# Reading a minibinder interface, mutation by mutation

The starting design is a 65-residue minibinder that lays its third helix against adenosylcobinamide-phosphate guanylyltransferase from Planococcaceae.

Target sequence: MHIVFGGAFNGKRQYVKEQLKTHNVDWNEARLPEIATRETVVIAGLENWVRQQLEQGFSEQYMIEQVRKIAGQKQLLQIWVLTDLNRGIVPTERIEREMRDVLGRLYQFLFHEAESITRIWYGIPQTIKGADQDENLHKNRR

Starting binder sequence: SNPTYEEVEEFARRLFRENREKIIELIREKGYVPDEEEVPEDFYIDFLFNNYWYELVELYKEAQQ

The two are predicted to dock like this:
Amino acid sequence: MHIVFGGAFNGKRQYVKEQLKTHNVDWNEARLPEIATRETVVIAGLENWVRQQLEQGFSEQYMIEQVRKIAGQKQLLQIWVLTDLNRGIVPTERIEREMRDVLGRLYQFLFHEAESITRIWYGIPQTIKGADQDENLHKNRR
Amino acid sequence: SNPTYEEVEEFARRLFRENREKIIELIREKGYVPDEEEVPEDFYIDFLFNNYWYELVELYKEAQQ
């Protein structure tokens, strides 16, 4: 499992799209995959999925269990595109505070499980954990 | 029927190109815009998806009617 993360204005999705251009990708935006029909899966917009789940009354425990279930599918090449939350700004709305709390716990789990983590800063990739993402994302299942 | 990521991405890029100044103004109200003169379109699309994915999907669906 691999993480690509950065702020909302950093070109994260295009970076991942370029790294995976030779792959048959199942891209999941603002949702978790239901049935993996392809070996390569991208999960992006997790913050939007969490907001939607909270608005529908789902619990933090339910959301953590769903994310753990997907992350545990070791047969899949998984790329999680994660947005860095607003640093130093405390949300004023209750739903946004709850969302930050849930995402914090989800990110702690995902970052711990990841084989590699790449930060995107103004379109520039920086390896934080593991090998260079270019090498990792070009590795297919054998 | 939900649209694919690629369908929404193509729609969002077209929408951005047709409404560049208005969309940049909205992005400035909601977040950081670099001081650099030439900001890649991909940065704006990334921001739109992070903040307005569901709205883009609804606009796409409306445009298909």
């Amino acid at each position: 499992m691999h993480i690509v993360f950065g702020g909302a204005f950093n070109g994260k999705r295009q970076y991942v799209k370029e790294q995976l251009k030779t792959h048959n990708v199942d891209w999941n935006e603002a949702r978790l995959p239901e049935i993996a029909t392809r070996e390569t899966v991208v999960i992006a917009g997790l913050e939007n999925w969490v907001r939607q789940q909270l608005e529908q009354g789902f619990s933090e425990q339910y959301m953590i269990e769903q994310v753990r279930k997907i992350a545990g599918q070791k047969q899949l090449l998984q790329i999680w595109v994660l947005t860095d939350l607003n640093r130093g700004i405390v949300p004023t709305e209750r739903i946004e505070r709850e969302m930050r709390d849930v995402l914090g716990r989800l990110y702690q789990f995902l970052f711990h499980e990841a084989e590699s983590i790449t930060r995107i800063w103004y379109g520039i990739p920086q390896t934080i954990k593991g090998a260079d993402q270019d090498e990792n994302l070009h590795k297919n299942r054998r | 029927s939900n649209p694919t990521y690629e369908e929404v991405e193509e729609f969002a890029r077209r929408l951005f190109r047709e409404n560049r100044e208005k969309i940049i103004e909205l992005i400035r109200e909601k977040g950081y815009v670099p001081d650099e003169e030439e900001v890649p379109e991909d940065f704006y699309i990334d921001f739109l998806f992070n903040n307005y994915w569901y709205e883009l999907v609804e606009l796409y669906k409306e445009a298909q009617q």

The binder's third helix runs along the target's Ala8 to Gly11 loop and the adjoining Lys12 and Arg13, then reaches target Glu29, Ala30 and Asn48. Its second helix and the following loop gather around target Phe9, while its first helix faces target Gln14, Lys17 and Trp27.

All structures and binding effects here come from computed models of the complex, not from measurements. Each mutation is made in the binder and compared with the current lead, which at first is the starting design.

## Around the target's Ala8 to Gln14 stretch

What is the binding verdict on proline 34 to tyrosine? Indifferent: no real change is predicted. From its place in the binder's loop, either ring rests against target Phe9 and Tyr122, so the larger side chain finds no new partner. A hydrogen bond from the backbone of binder Asp46 to target Arg13 disappears without evident cost. Pro34 stays.

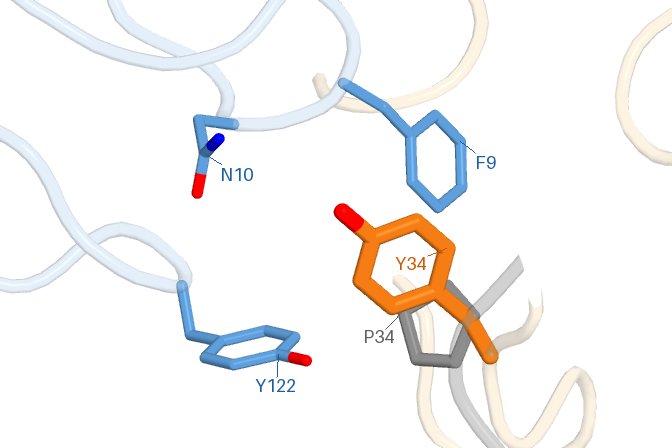
Proline 34 (gray) to tyrosine (orange), with target Phe9, Asn10 and Tyr122 in blue. The close-ups each come from a single predicted structure, whose polar contacts are dashed; the text counts only contacts that most of the models share.

With arginine 13 to glutamate, does the binder become less sticky toward the target? Yes, it is predicted to be far less sticky. The binder's Arg13, in the first helix, hydrogen bonds to target Gln14, whereas the mutant cannot be placed reliably on the target. Shortening the side chain and reversing its charge may break that bond and upset the balance of an already acidic helix. The arginine is kept.

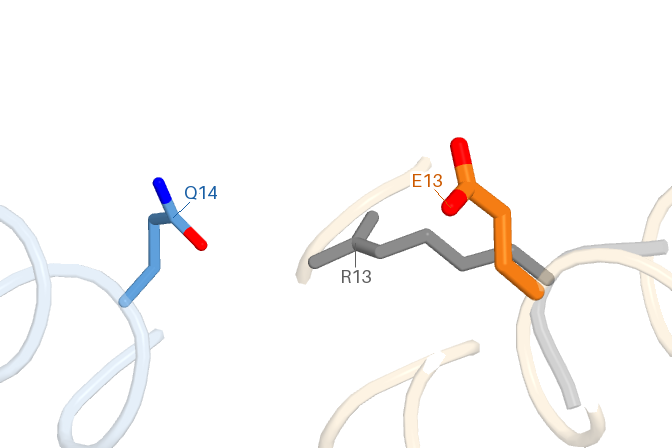
Arginine 13 to glutamate, superimposed on the earlier design's pose, beside target Gln14.

Would aspartate 46 to glutamate tighten or loosen the grip on the target? Loosen it, according to the prediction. Binder Asp46, in the third helix, hydrogen bonds to the backbone of target Gly11 and Lys12 and forms salt bridges with target Lys12 and Arg13. The mutant's position is uncertain, but since glutamate keeps the charge, the likely trouble is length: an extra carbon could push the carboxylate out of this niche. Asp46 remains.

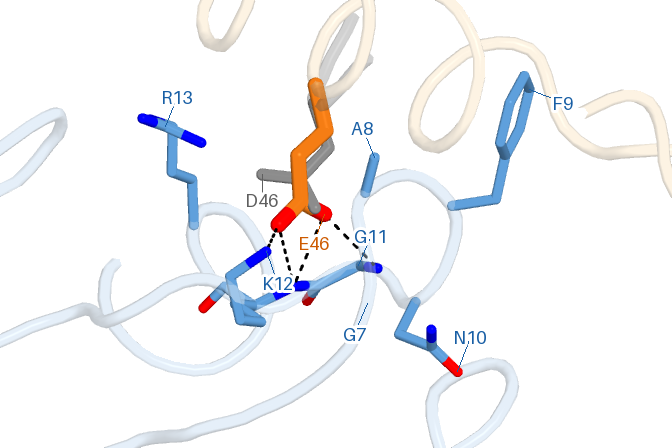
Aspartate 46 to glutamate, with the target stretch from Gly7 to Arg13.

How does tyrosine 32 to phenylalanine affect affinity? It has no discernible effect on computed affinity. In the starting design this binder loop residue only grazes target Phe9, as does its replacement, so the hydroxyl appears to contribute little in this setting. The current lead keeps Tyr32.

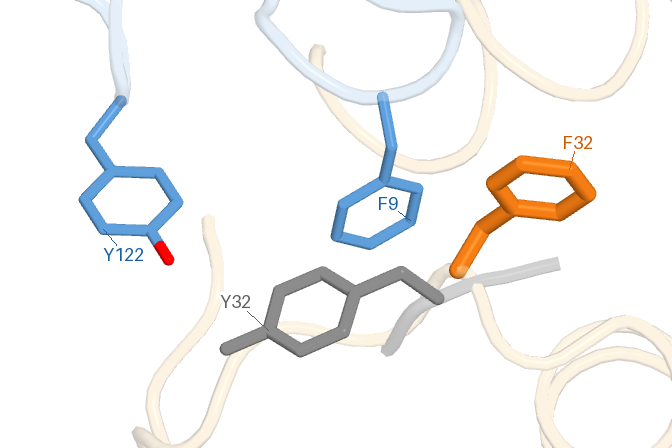
Tyrosine 32 to phenylalanine, near target Phe9 and Tyr122.

Does asparagine 50 to aspartate make the binder stick better? Yes, it improves predicted binding. Asn50, in the binder's third helix, hydrogen bonds to target Arg13, Thr83 and the Ala8 backbone. Aspartate gives up the bond to Ala8 and keeps the one to Thr83, while forming salt bridges with target Lys12 and Arg13. Binder Asp46 also gains a hydrogen bond to the backbone of target Arg13. Attraction to these basic residues seems to outweigh repulsion from nearby target Glu47, and this mutant becomes the current lead.

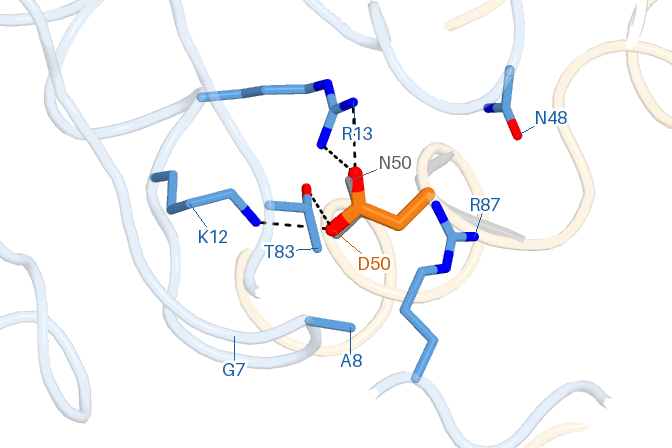
Asparagine 50 to aspartate, among target residues including Ala8, Lys12, Arg13, Asn48 and Thr83.

## The Phe9 patch and the binder's third helix

What is the verdict on valine 39 to threonine? Favorable: stronger binding is predicted. These similarly shaped side chains both lean on target Phe9 from the binder's loop. Elsewhere, binder Tyr5 now meets target Lys17 and binder Phe49 meets target Glu29, while binder Pro34 leaves target Tyr122. A hydroxyl may suit the loop better than a methyl group, though the local contacts do not show why. Thr39 is carried forward.

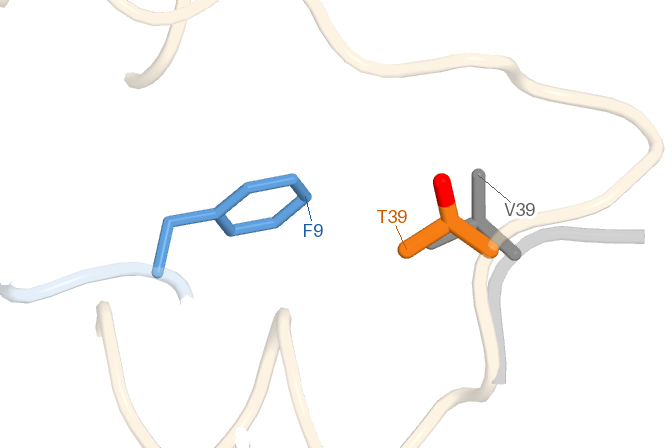
Valine 39 to threonine, next to target Phe9.

Does phenylalanine 43 to isoleucine leave the binder less sticky? Yes, less sticky in the model. From the third helix, binder Phe43 spreads across target Phe9, Asn10, Gly11, Tyr122 and Gly123. Isoleucine loses touch with the glycines, and binder Phe49 parts from target Glu29. A new hydrogen bond between binder Thr39 and target Tyr122 does not compensate. Glycine leaves the backbone exposed, and a flat ring probably covers it better than a branched chain can. Phe43 stays.

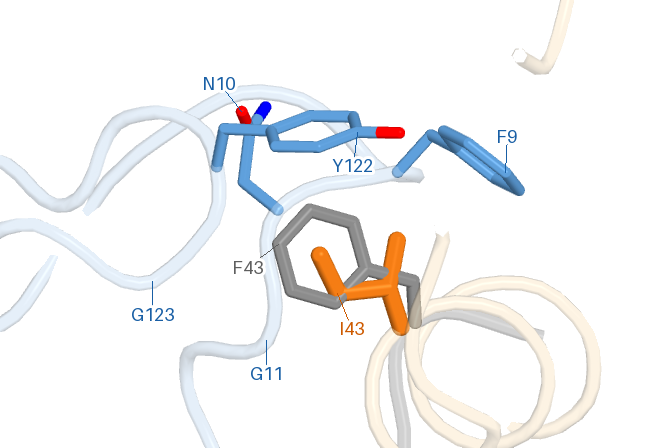
Phenylalanine 43 to isoleucine, with target Phe9, Asn10, Gly11, Tyr122 and Gly123.

Would tryptophan 53 to glutamine tighten or loosen the grip? It is expected to loosen it greatly. Binder Trp53, farther along the third helix, lies against target Glu29 and Ala30, and no trustworthy arrangement of the complex emerges for the mutant. A flexible, polar glutamine presumably cannot replace the broad, rigid face of the indole ring. Trp53 is retained.

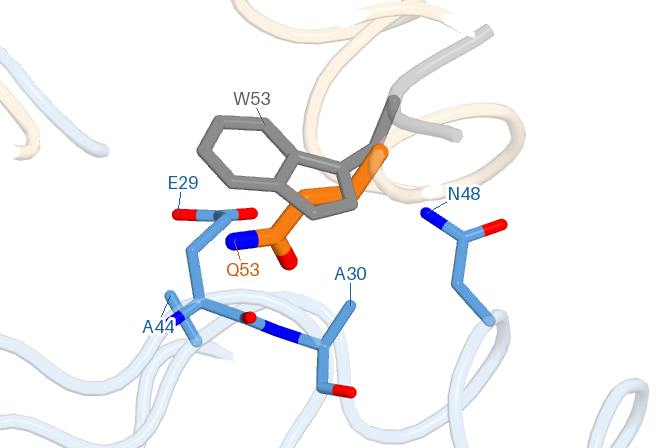
Tryptophan 53 to glutamine, superimposed on the earlier design's pose, with target Glu29, Ala30, Ala44 and Asn48.

What does isoleucine 27 to valine do to affinity? Predicted affinity increases. Both residues reach target Phe9 from the binder's second helix, and elsewhere binder Tyr54 loses its hydrogen bond to the backbone of target Ala30, so the contacts do not explain the gain. Perhaps removing a carbon lets the helix settle more comfortably against the ring. Val27 joins Thr39 and Asp50 in the current lead.

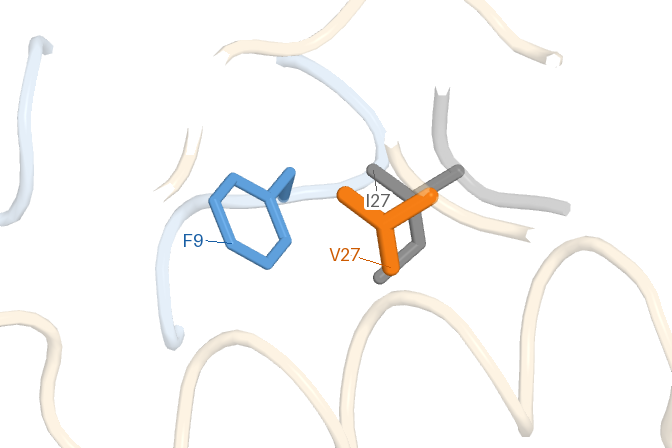
Isoleucine 27 to valine, beside target Phe9.

Does aspartate 50 to tryptophan help the binder stick? No, it makes predicted binding much worse. Binder Asp50 fits against target Ala8 and Thr83 and pairs with the charges of target Lys12 and Arg13. With tryptophan there, the model finds no dependable way to seat the binder. The uncharged ring cannot form those salt bridges and is probably too bulky for the space. Asp50 stays.

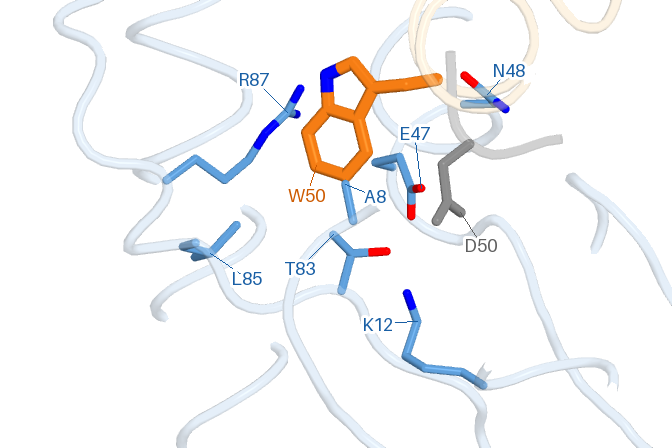
Aspartate 50 to tryptophan, with target Ala8, Lys12, Glu47, Asn48, Thr83, Leu85 and Arg87.

What is the binding verdict on valine 27 to leucine? Unfavorable: modelled binding is far weaker. Leucine still touches target Phe9, but contacts shift elsewhere. Binder Tyr32 loses a hydrogen bond it now makes to the backbone of target Ala8, and binder Phe49 leaves target Glu29, although binder Tyr5, Asp46 and Tyr54 gain contacts. Valine and isoleucine branch next to the backbone, whereas leucine carries its bulk farther out, so the series suggests a tight space that favors a compact side chain. Val27 is kept.

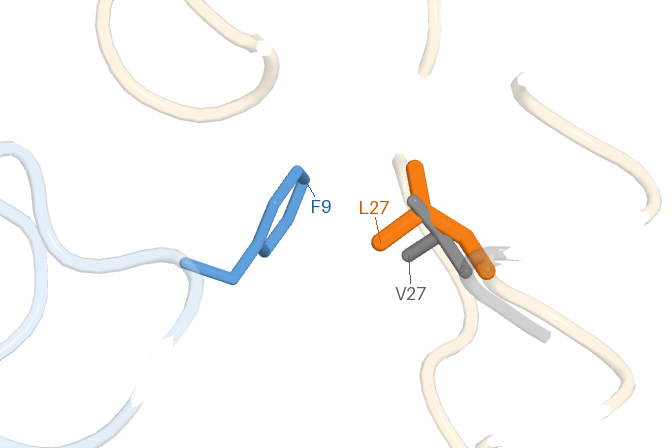
Valine 27 to leucine, beside target Phe9.

## The rim near target Leu85 and Arg87

With asparagine 51 to histidine, does the binder become less sticky? No, it is predicted to be about equally sticky. Asn51, in the binder's third helix, only brushes target Ala8, and histidine adds just a glancing contact with target Leu85, as might be expected at an edge. Hydrogen bonds from binder Tyr32 to the target Ala8 backbone and from binder Tyr54 to target Gln52 drop away without a clear penalty. Asn51 remains.

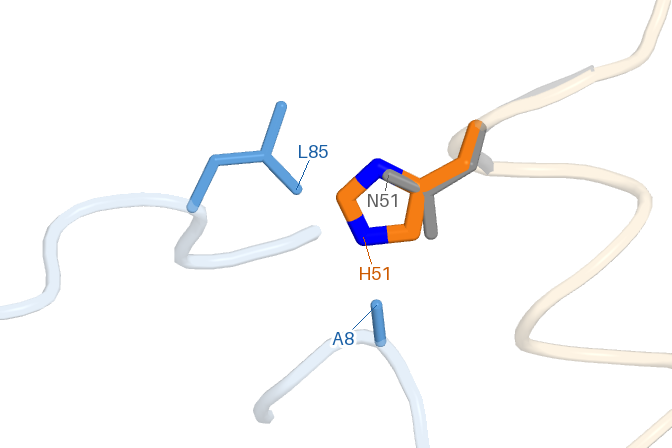
Asparagine 51 to histidine, near target Ala8 and Leu85.

Would lysine 30 to glutamate tighten or loosen the grip? Likely neither, going by the prediction. Lys30, in the binder's second helix, hardly reaches target Arg87. Glutamate forms a salt bridge with it, and binder Tyr54 regains its bond to the backbone of target Ala30. A salt bridge at the rim may earn little because both charges are already well served by water. The current lead keeps Lys30.

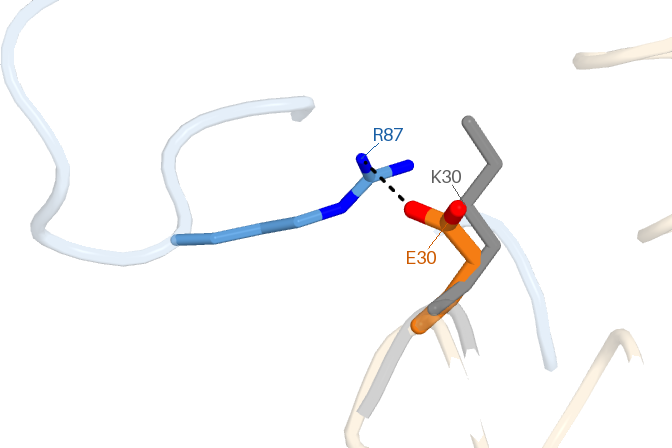
Lysine 30 to glutamate, with target Arg87.

## The surfaces at target Phe9, Ala30 and Tyr122

How does threonine 39 to valine affect affinity? Computed affinity decreases. Restoring the original loop residue preserves the contact with target Phe9. Elsewhere, binder Tyr32 trades its hydrogen bond to the target Ala8 backbone for simple packing, binder Arg13 approaches the like charge of target Lys17, and binder Tyr54 bonds to the target Ala30 backbone. No single shift clearly accounts for the loss, but threonine is now favored with either isoleucine or valine at binder position 27. Thr39 stays.

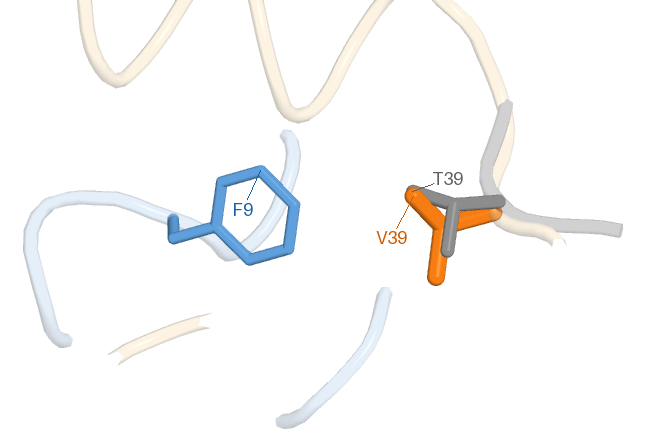
Threonine 39 to valine, next to target Phe9.

Does tryptophan 53 to tyrosine make the binder stick better? No, predicted binding stays roughly where it is. Tyrosine covers target Glu29 and Ala30 as tryptophan does, and binder Tyr5 picks up a contact with target Arg13. Set beside the glutamine mutant, this suggests that the position needs an aromatic face more than the indole in particular. Trp53 remains in the current lead.

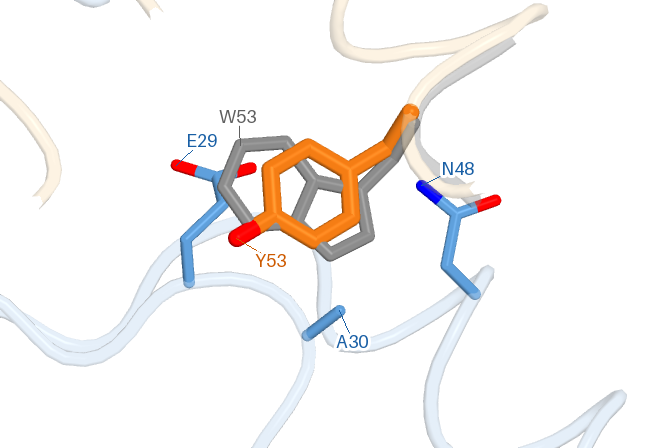
Tryptophan 53 to tyrosine, with target Glu29, Ala30 and Asn48.

What is the verdict on phenylalanine 43 to tyrosine? Indifferent: modelled binding shows no real change. The ring still lies over target Phe9, Asn10, Gly11 and Gly123, and the new hydroxyl hydrogen bonds to the backbone of target Tyr122 and Gly123. Those bonds may only repay the cost of taking the hydroxyl out of water. As the isoleucine mutant also suggests, the ring seems to be what matters, and Phe43 is kept.

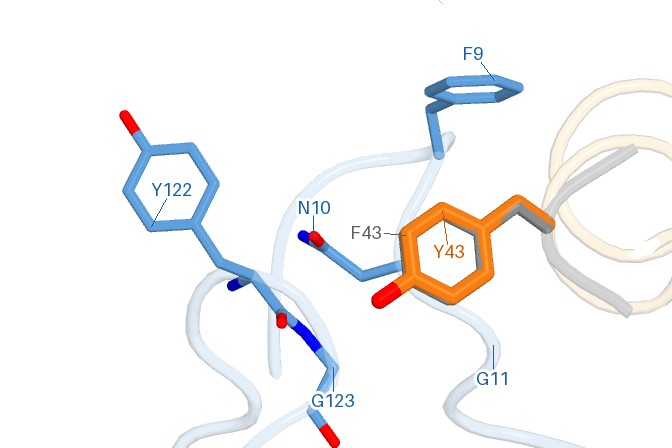
Phenylalanine 43 to tyrosine, with target Phe9, Asn10, Gly11, Tyr122 and Gly123.

## The interface as a whole

The best design of the series combines asparagine 50 to aspartate, valine 39 to threonine and isoleucine 27 to valine. Its predicted binding is far better than that of the starting design, and its interface is modelled with confidence.

Final binder sequence: SNPTYEEVEEFARRLFRENREKIIELVREKGYVPDEEETPEDFYIDFLFDNYWYELVELYKEAQQ

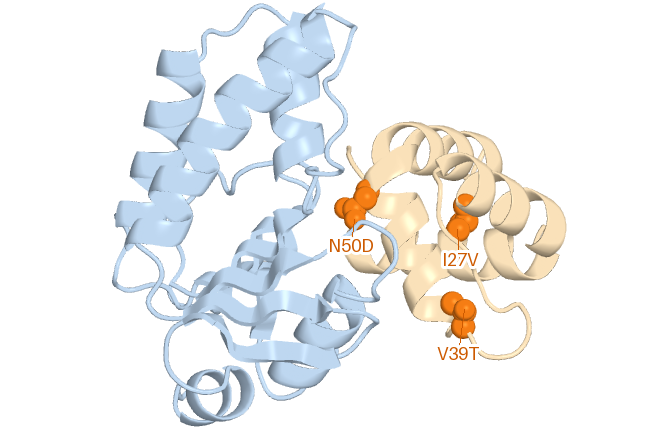
The final complex, with the target in pale blue, the binder in pale orange and the changed side chains Val27, Thr39 and Asp50 as orange spheres.

What does this target want from a binder? The predictions favor short acidic side chains at binder positions 46 and 50, facing target Lys12 and Arg13. They favor aromatic rings on either side of that pair: phenylalanine or tyrosine at binder position 43, and tryptophan or tyrosine at 53. Around target Phe9 they prefer a compact valine at binder position 27 and threonine at 39, and opposite target Gln14 they favor keeping the binder's Arg13.

The substitutions tried at binder positions 30, 32, 34 and 51 make little predicted difference, even when one adds a salt bridge. The choices the models advise against are glutamate at binder position 13 or 46, leucine at 27, isoleucine at 43, tryptophan at 50 and glutamine at 53.